# Mutational analysis of a nanobody against a TfoX N-terminal domain-containing protein

The starting design is a nanobody (VHH) modelled against a bacterial TfoX N-terminal domain-containing protein, with all three CDR loops and part of its framework resting on the target. All structures are predictions, and calculation alone, without measurement, decides whether a mutation strengthens binding, weakens it or leaves it alone.

Target sequence: MADDSFKNYVLDQLSTLPELRAKAMFGGVGLYQGARFFGILFAGRLYFKVSDNSRAAYVAHGMTPFTYTRGERTMTMSYYEVPVAVLDNREELIVWATQAIQAASTSAAKTPAKRPSRSASRRSRKG

Starting nanobody: QVQLVESGGGLVQAGGSLRLSCAASGFTLPIRAAHWYRQAPGKEREWVAAINIRSGYTHYADSVKGRFTISRDNAKNTVYLQMNSLKPEDTAVYYCNVFTYTSSGEVNDYWGQGTQVTVSA

Predicted starting complex, target first:
Amino acid sequence: MADDSFKNYVLDQLSTLPELRAKAMFGGVGLYQGARFFGILFAGRLYFKVSDNSRAAYVAHGMTPFTYTRGERTMTMSYYEVPVAVLDNREELIVWATQAIQAASTSAAKTPAKRPSRSASRRSRKG
Amino acid sequence: QVQLVESGGGLVQAGGSLRLSCAASGFTLPIRAAHWYRQAPGKEREWVAAINIRSGYTHYADSVKGRFTISRDNAKNTVYLQMNSLKPEDTAVYYCNVFTYTSSGEVNDYWGQGTQVTVSA
């Protein structure tokens, strides 16, 4: 119930992004523009795909990457938590989301799920 | 059944104005946001503007900023696009796109049939 409120808030903040899609994932929600997987909603936090160019802004806000545990291993994805100050400012959030979408475009052929190291999406056919 | 009906298109001279409307009906979930797109012959569909239905927050493509204004009338379940200072490159079919989301956070979107805007030099 509380997670549904946060999900709805984030989707509302992002609602003016063109071609926004959100799909349930194990434990969370994946955010897409078209086929580009640019964000993760998990455990009441929002994470965006980062590139070498965008990562510094996240680190400067003290943000860290999304991690999850599979068995004994901790898996780290190139998605960093979005600062609350950014999340709550629609204009700035759209700028950061656009950068995340651009970062996801460079790896669009490999659209990861919850297990990006094991996702072999060599057959992402539309049609 | 879900229906989006655009209207207000037509022929106008460069520098002129048009107001497009998108009337929504038959939705079982609340409409959360509305978007306008356009598609010129032989080109890819291009995003133009968006509005969040609850808050009224707006967002525009750079090519239309300052000339186009998106708005809504929630009592009429209608979204508008006021287009001023029109240029020949604004010639396109304009499409209304709205989205809803489910309780699980999945986004569904819907498209109208489009309305033709033609701007002559």
């Amino acid at each position: 119930m509380a997670d549904d409120s946060f999900k709805n808030y984030v989707l509302d903040q992002l609602s003016t992004l063109p071609e926004l899609r959100a799909k349930a994932m194990f434990g969370g929600v994946g955010l897409y523009q078209g086929a580009r997987f640019f964000g993760i909603l998990f455990a009441g936090r929002l994470y965006f795909k980062v590139s070498d160019n965008s990562r510094a802004a996240y680190v400067a806000h003290g943000m860290t990457p999304f991690t999850y545990t599979r068995g004994e291993r901790t898996m780290t994805m190139s998605y960093y938590e979005v600062p609350v100050a950014v999340l709550d400012n629609r204009e700035e959030l759209i700028v950061w989301a656009t950068q995340a979408i651009q970062a996801a475009s460079t790896s669009a052929a490999k659209t990861p799920a919850k297990r990006p190291s094991r996702s072999a999406s060599r057959r992402s056919r539309k049609g | 059944q879900v229906q989006l009906v655009e209207s207000g298109g037509g022929l106008v001279q460069a520098g002129g104005s048009l107001r497009l409307s998108c009337a929504a009906s038959g939705f079982t979930l609340p409409i959360r946001a509305a978007h306008w797109y356009r598609q010129a012959p032989g080109k890819e569909r291009e995003w133009v503007a968006a509005i969040n239905i609850r808050s009224g927050y707006t967002h525009y493509a750079d090519s239309v900023k300052g000339r186009f204004t998106i708005s809504r009338d929630n009592a009429k379940n209608t979204v508008y696009l006021q287009m001023n200072s029109l240029k020949p490159e604004d010639t396109a079919v304009y499409y209304c796109n709205v989205f809803t989301y489910t309780s699980s956070g999945e986004v569904n979107d819907y498209w109208g049939q489009g309305t033709q805007v033609t701007v002559s030099a």

Residues are numbered sequentially along each chain, not by an antibody scheme. The nanobody covers a target helix bearing N8, L11, D12 and S15, the loop from T16 to E19, and the strand that follows.

In CDR1, A33 lies against target S15, while H35 hydrogen-bonds to the S15 backbone and touches T16. In CDR2, N52 hydrogen-bonds to target D12 and S15, and A50, Y57 and H59 gather around target T16. Framework residues W47 and Y37 meet target P18 and the E19 backbone, respectively. In CDR3, F99 contacts target S15 and L20, Y101 contacts N8 and L11, and V107 contacts L11 and A22.

Each round mutates the incumbent, the best design so far, and is judged against it.

## Round 1: Y101W

Y101W in CDR3 sends computed binding up sharply. The tyrosine rests on target N8 and L11. Tryptophan keeps L11, hydrogen-bonds to N8 and extends over D12 and S15. Its larger ring plausibly covers this helix face better, although the pose also shifts and binder F99 loses contact with S15. The variant becomes the incumbent.

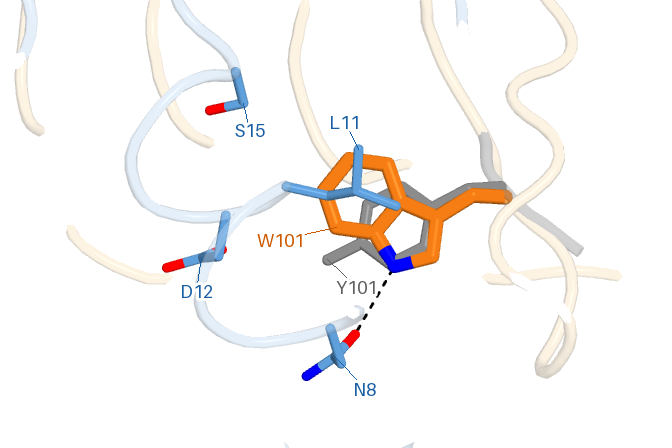
Y101W beside target N8, L11, D12 and S15, with the old side chain in gray, the new one in orange and target residues in blue. These views use one predicted model apiece and draw its polar contacts as dashes; some don't hold up in repeat predictions, and the text doesn't count them.

## Round 2: A50W

A50W in CDR2 is strongly disfavored by the calculation. The alanine methyl sits against target T16, whereas the tryptophan variant cannot be placed reliably on the target. There is probably too little room here for a large ring, and A50 stays.

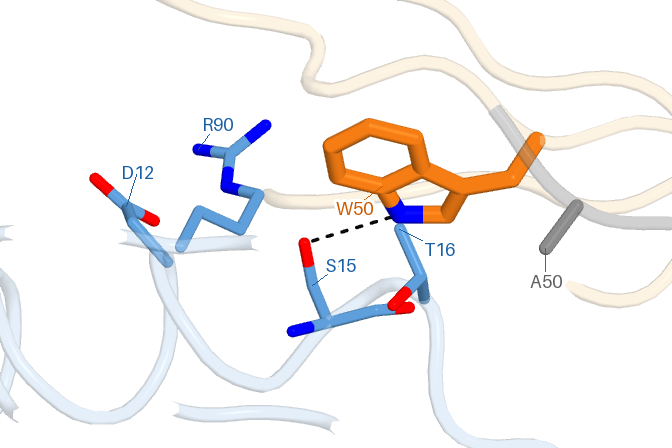
A50W with target D12, S15, T16 and R90.

## Round 3: D109E

With D109E in CDR3, computed binding goes down. The aspartate has no consistent target partner at this stage, and the longer glutamate forms a salt bridge with target R21. That seemingly attractive pairing does not explain the decline. D109 is retained.

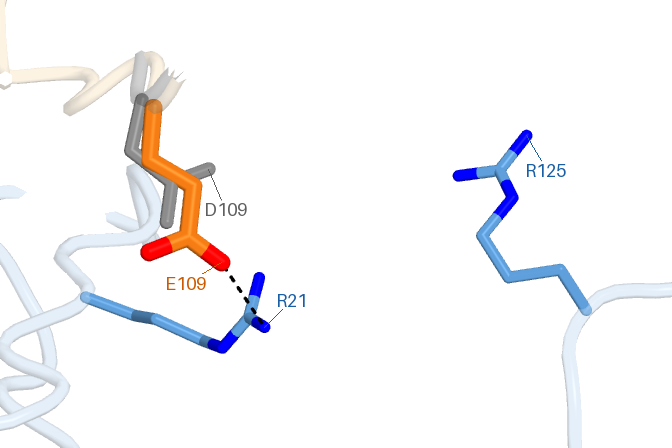
D109E with target R21 and R125.

## Round 4: A33Y

The CDR1 mutant A33Y is far inferior by the score. Alanine fits against target S15, but with tyrosine the prediction finds no dependable binding arrangement. As at position 50, a small side chain seems to let the nanobody approach closely. The mutation is dropped.

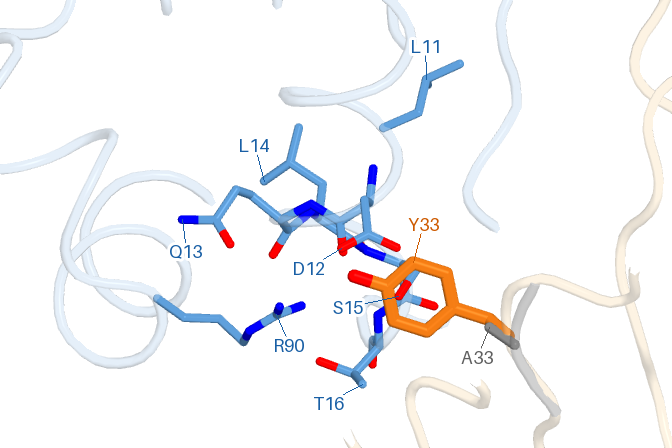
A33Y laid onto the earlier design's pose, with target L11 through T16 and R90.

## Round 5: H35L

Computed binding drops steeply with H35L in CDR1. Histidine hydrogen-bonds to the backbone of target S15 and touches T16 and L17. Leucine, whose side chain cannot hydrogen-bond, contacts P18 instead, as does binder Y37. Binder H59 also loses its bond to the T16 backbone. The added nonpolar contact apparently cannot replace these polar anchors, so H35 is kept.

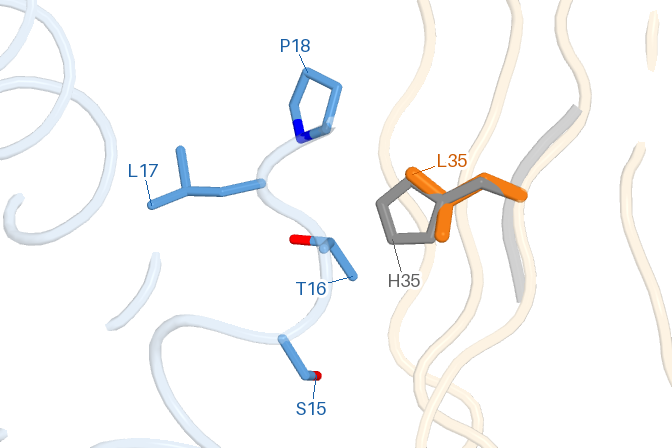
H35L with target S15, T16, L17 and P18.

## Round 6: R54L/Y57N

The calculation heavily disfavors the CDR2 pair R54L/Y57N. In the incumbent, R54 forms a salt bridge with target D12, despite lying near the positive R90, and Y57 rests on target T16 and R90. The double mutant has no trustworthy pose. Losing the charge pair, the aromatic surface or both could be responsible, and neither mutation is kept.

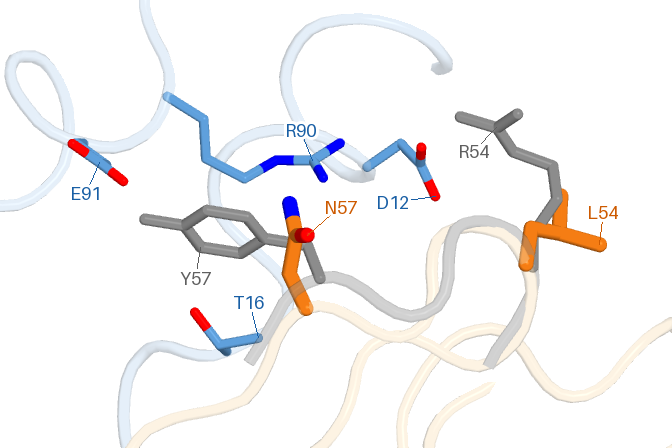
R54L/Y57N with target D12, T16, R90 and E91.

## Round 7: S55D/G105Y

S55D/G105Y, spanning CDR2 and CDR3, is superior by the score. S55 only grazes target R90, whereas aspartate forms a salt bridge with it, albeit near the like charge of target D12. G105 has marginal contact with target L11, A22 and V29. Tyrosine lies across D4, K7, N8 and L11 and hydrogen-bonds to the D4 backbone.

The pose shifts, and binder W101 leaves target S15. Either the charge pair or the wider helix coverage could account for the gain, and both mutations pass into the incumbent.

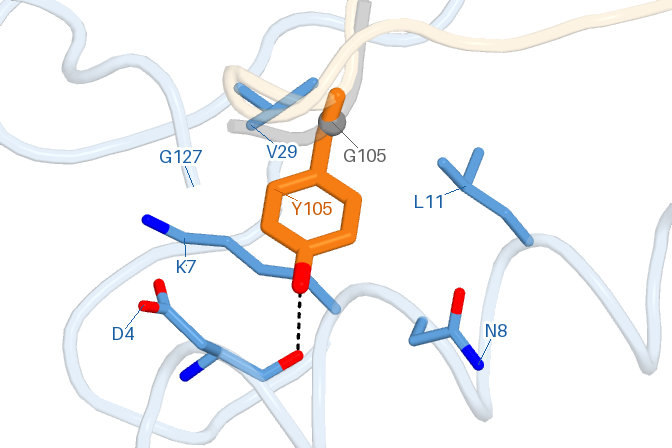
G105Y with target D4, K7, N8, L11 and V29.

## Round 8: F99Y/W101V

F99Y/W101V in CDR3 leaves computed binding about level. Position 99 keeps target L20 but loses E19. Valine at 101 keeps L11 while giving up D12 and the hydrogen bond to N8. Elsewhere in the binder, Y105 loses its bond to target D4 and V107 leaves L11, but R32 gains a hydrogen bond to N8, which may partly compensate. The incumbent stands.

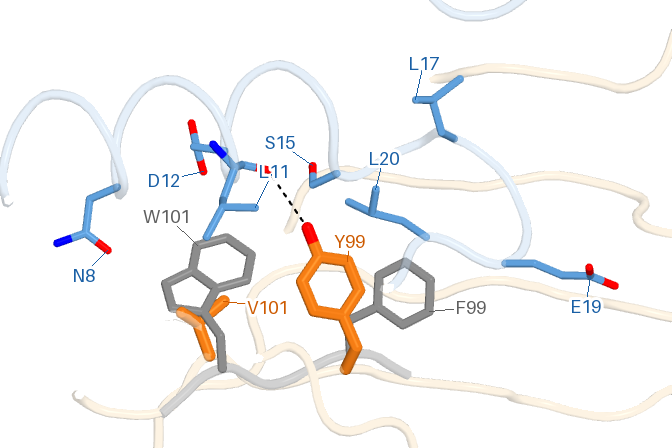
F99Y/W101V with target N8, L11, D12, E19 and L20.

## Round 9: H59Y

The CDR2 mutant H59Y roughly ties with the incumbent by the score. Both rings touch target T16, and tyrosine also reaches I94. This extra hydrophobic contact brings no evident benefit, and H59 remains.

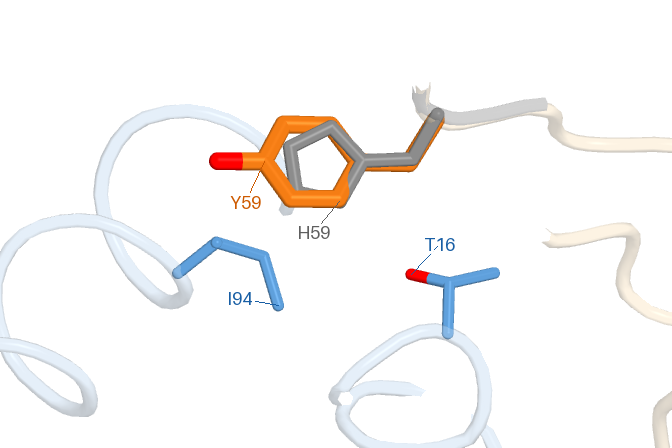
H59Y with target T16 and I94.

## Round 10: F99D

F99D in CDR3 is neither favored nor disfavored by the calculation. Phenylalanine lies on target E19 and L20, while aspartate finds no lasting partner. Binder W101 trades its hydrogen bond to target N8 for simple contact and leaves L11. Binder Y105 loses its bond to D4 but reaches V29, and binder R32 meets S15. The ring at 99 appears dispensable when its neighbors can readjust. The mutation is not adopted.

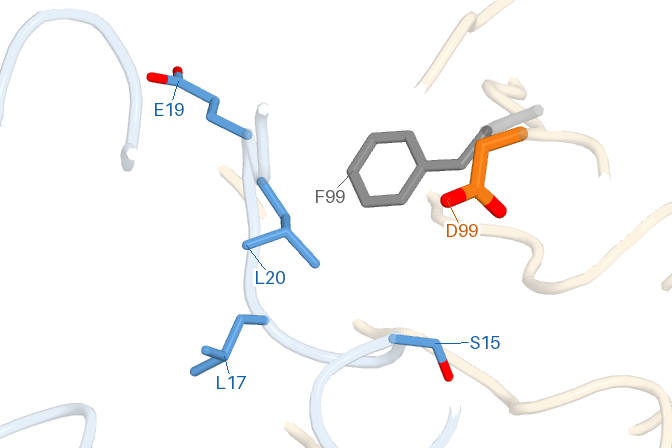
F99D with target S15, L17, E19 and L20.

## Round 11: E106N

Computed binding holds steady with E106N in CDR3. Glutamate lies along target K23 and A24 on the strand, and asparagine instead hydrogen-bonds to the A24 backbone. The even exchange suggests that a negative charge is not required here. E106 stays.

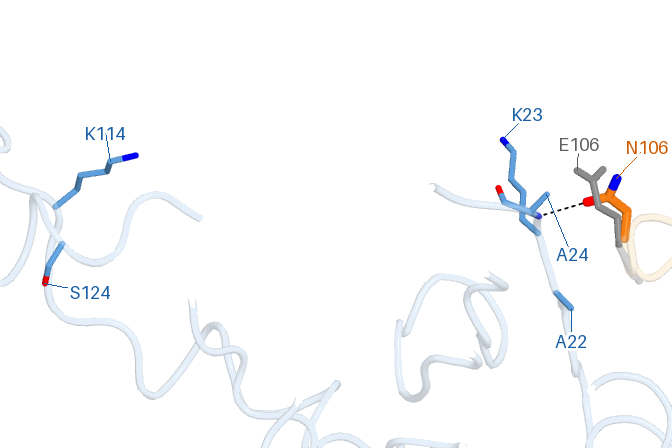
E106N with target A22, K23 and A24.

## Round 12: Y105N/V107P

The CDR3 pair Y105N/V107P is comparable to the incumbent by the score. Asparagine gives up the tyrosine's broad helix contact and only brushes target K7. Proline keeps target L11 and A22 but loses R21 and the valine's backbone hydrogen bond to A22, consistent with its lack of an amide hydrogen. Binder F99 also leaves target E19, and W101 loses its bond to N8. The contacts do not explain why so much loss is tolerated. Neither mutation is carried forward.

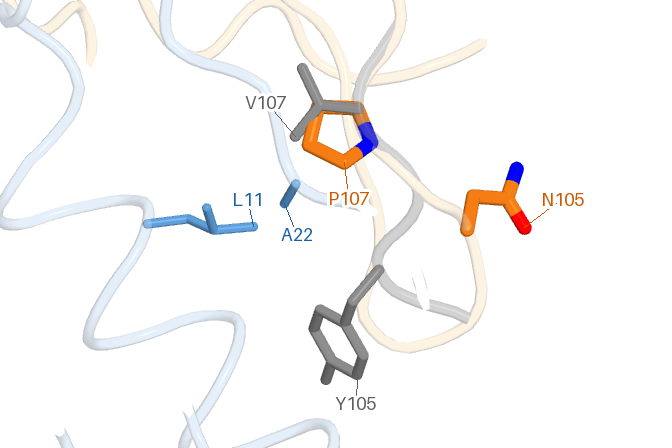
Y105N/V107P with target L11 and A22, the old binder laid onto the new pose.

## Round 13: V107I

With V107I in CDR3, computed binding goes up. Both residues contact target R21 and A22 and share a backbone hydrogen bond with A22, but isoleucine touches L20 in place of L11. Its extra carbon may fit the strand more snugly. Neighbors change too: binder F99 moves from target E19 and L20 to S15, and Y105 gains a hydrogen bond to N8. I107 joins the incumbent.

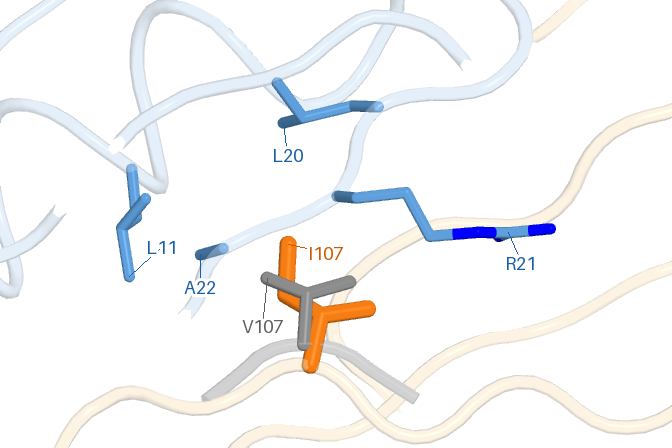
V107I with target L11, L20, R21 and A22.

## Round 14: F99Y

F99Y, now made alone, produces no appreciable change in computed binding. Tyrosine keeps the phenylalanine's contact with target S15, adds L20 and hydrogen-bonds to the backbone of L17, E19 and L20. Meanwhile binder Y37 stops resting on E19, and Y105 loses its bond to N8. These losses, or the cost of stripping water from the hydroxyl, may cancel the gains. F99 is retained.

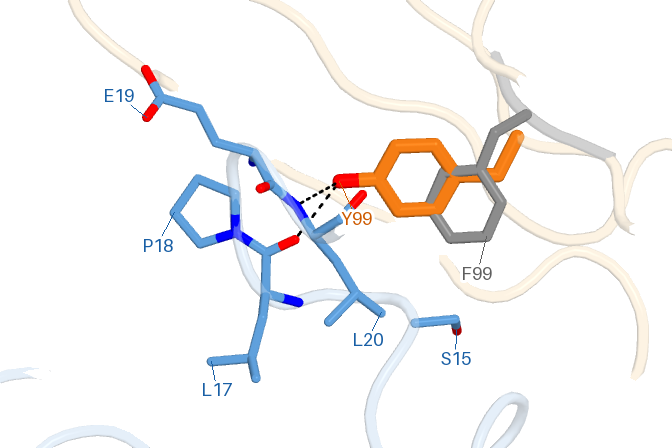
F99Y with target S15, L17, P18, E19 and L20.

## Round 15: R54N/W101Y

The calculation shows no real preference between the incumbent and R54N/W101Y, in CDR2 and CDR3. Asparagine at 54 loses the salt bridge and scarcely reaches target D12. Tyrosine at 101 contacts N8, L11 and D12, replacing the bond to N8 with bonds to the D12 side chain and the L11 and D12 backbone.

Binder N52 loses a bond to D12, but R32 forms a salt bridge with it and D55 no longer sits close, so the target aspartate may simply have changed partners. Binder Y57 moves from target I94 to E91. The incumbent is unchanged.

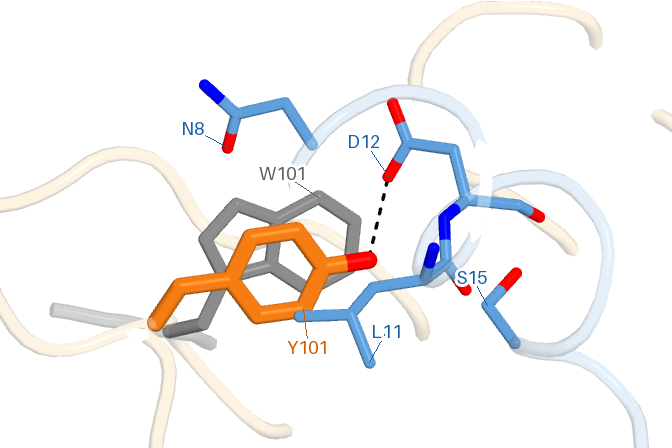
W101Y from the double mutant, with target N8, L11, D12 and S15.

## Round 16: W101Y

W101Y alone is about equal to the incumbent by the score. Tyrosine again exchanges the bond to target N8 for bonds to L11 and D12. Binder N52 loses a bond to D12, Y57 reaches E91, and the like-charge encounters of R54 and D55 disappear.

Reversing round 1 thus does not undo its large gain, perhaps because tyrosine now makes hydrogen bonds that it lacked in the starting pose. Comparison with round 15 also suggests that R54N costs little alongside Y101. W101 stays.

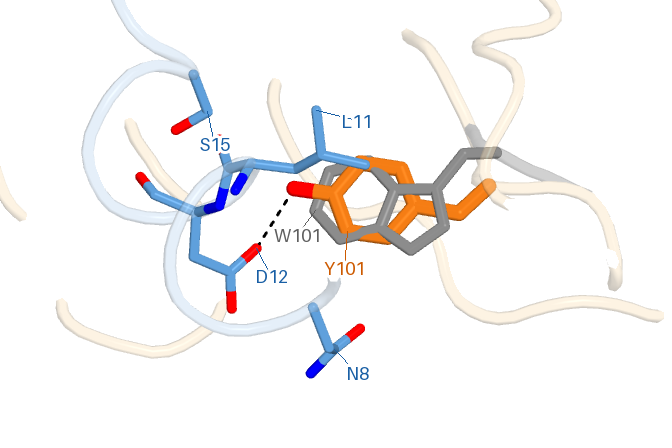
W101Y alone, with target N8, L11, D12 and S15.

## Round 17: Y57W

Computed binding is essentially unchanged by Y57W in CDR2. Tyrosine lies against target R90 and I94, and tryptophan keeps both while adding T16. Either ring seems to offer enough flat surface for this patch, and Y57 remains.

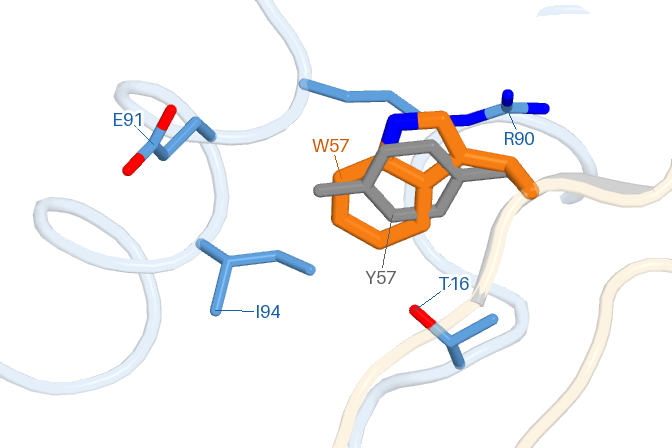
Y57W with target T16, R90, E91 and I94, the old binder laid onto the new pose.

## Round 18: R54K

R54K in CDR2 is neutral in the calculation. Arginine pairs with target D12 but lies near the positive R90. Lysine hardly reaches D12, and the close like charges at both binder positions 54 and 55 are gone. Lost attraction and relieved repulsion may balance. R54 is kept.

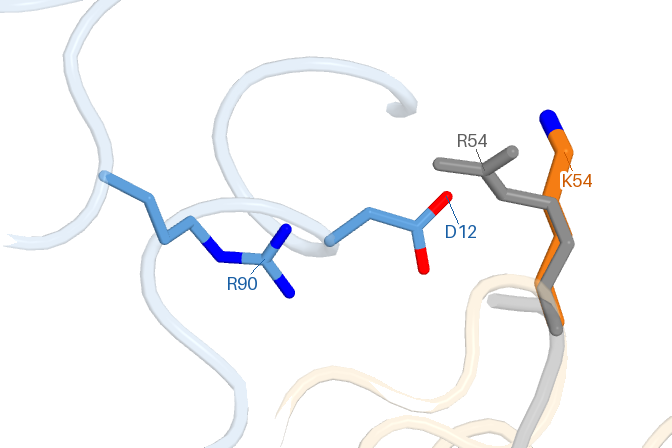
R54K with target D12 and R90.

## Final design: S55D/Y101W/G105Y/V107I

The best design is the incumbent from round 13. It is far superior to the start by the score, and its interface is predicted with confidence.

Final nanobody: QVQLVESGGGLVQAGGSLRLSCAASGFTLPIRAAHWYRQAPGKEREWVAAINIRDGYTHYADSVKGRFTISRDNAKNTVYLQMNSLKPEDTAVYYCNVFTWTSSYEINDYWGQGTQVTVSA

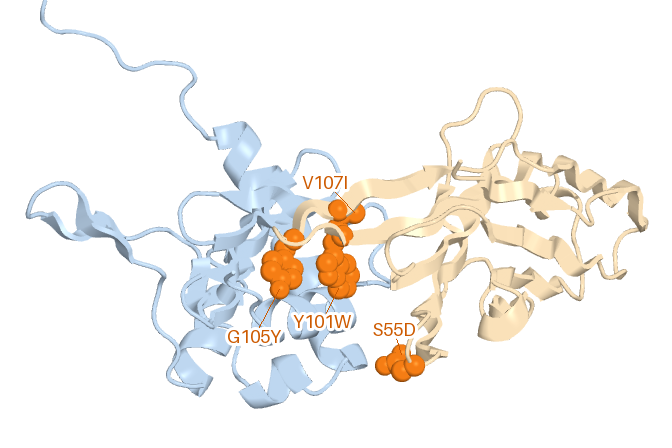
The final complex, with the target in pale blue, the binder in pale orange and side chains that differ from the start as orange spheres.

## What this target wants from a binder

The predictions favor a close, partly polar fit around target S15 and T16. Binder A33 and A50 supply small side chains, H35 bonds to the target backbone, and N52, never mutated, bonds to D12 and S15.

Around this core, the favored design covers the helix at target N8 and L11 with W101 and Y105, and meets the L20 to A22 strand with the branched, hydrophobic I107. Near target R90 it places an acidic D55 and an aromatic ring at 57, either tyrosine or tryptophan. D55 and Y105 are supported only as a pair, and the advantage of tryptophan at 101 depends on the surrounding design. Binder positions 59, 99 and 106 tolerate the substitutions tried, and 54 accepts lysine.

The calculations argue against bulky rings at 33 or 50, leucine at 35, the combination R54L/Y57N and, less strongly, glutamate at 109, where aspartate itself pairs with target R21 in the final model. Added contacts alone do not reliably raise predicted binding, and the favored designs all leave the small side chains at 33 and 50 and the histidine at 35 in place.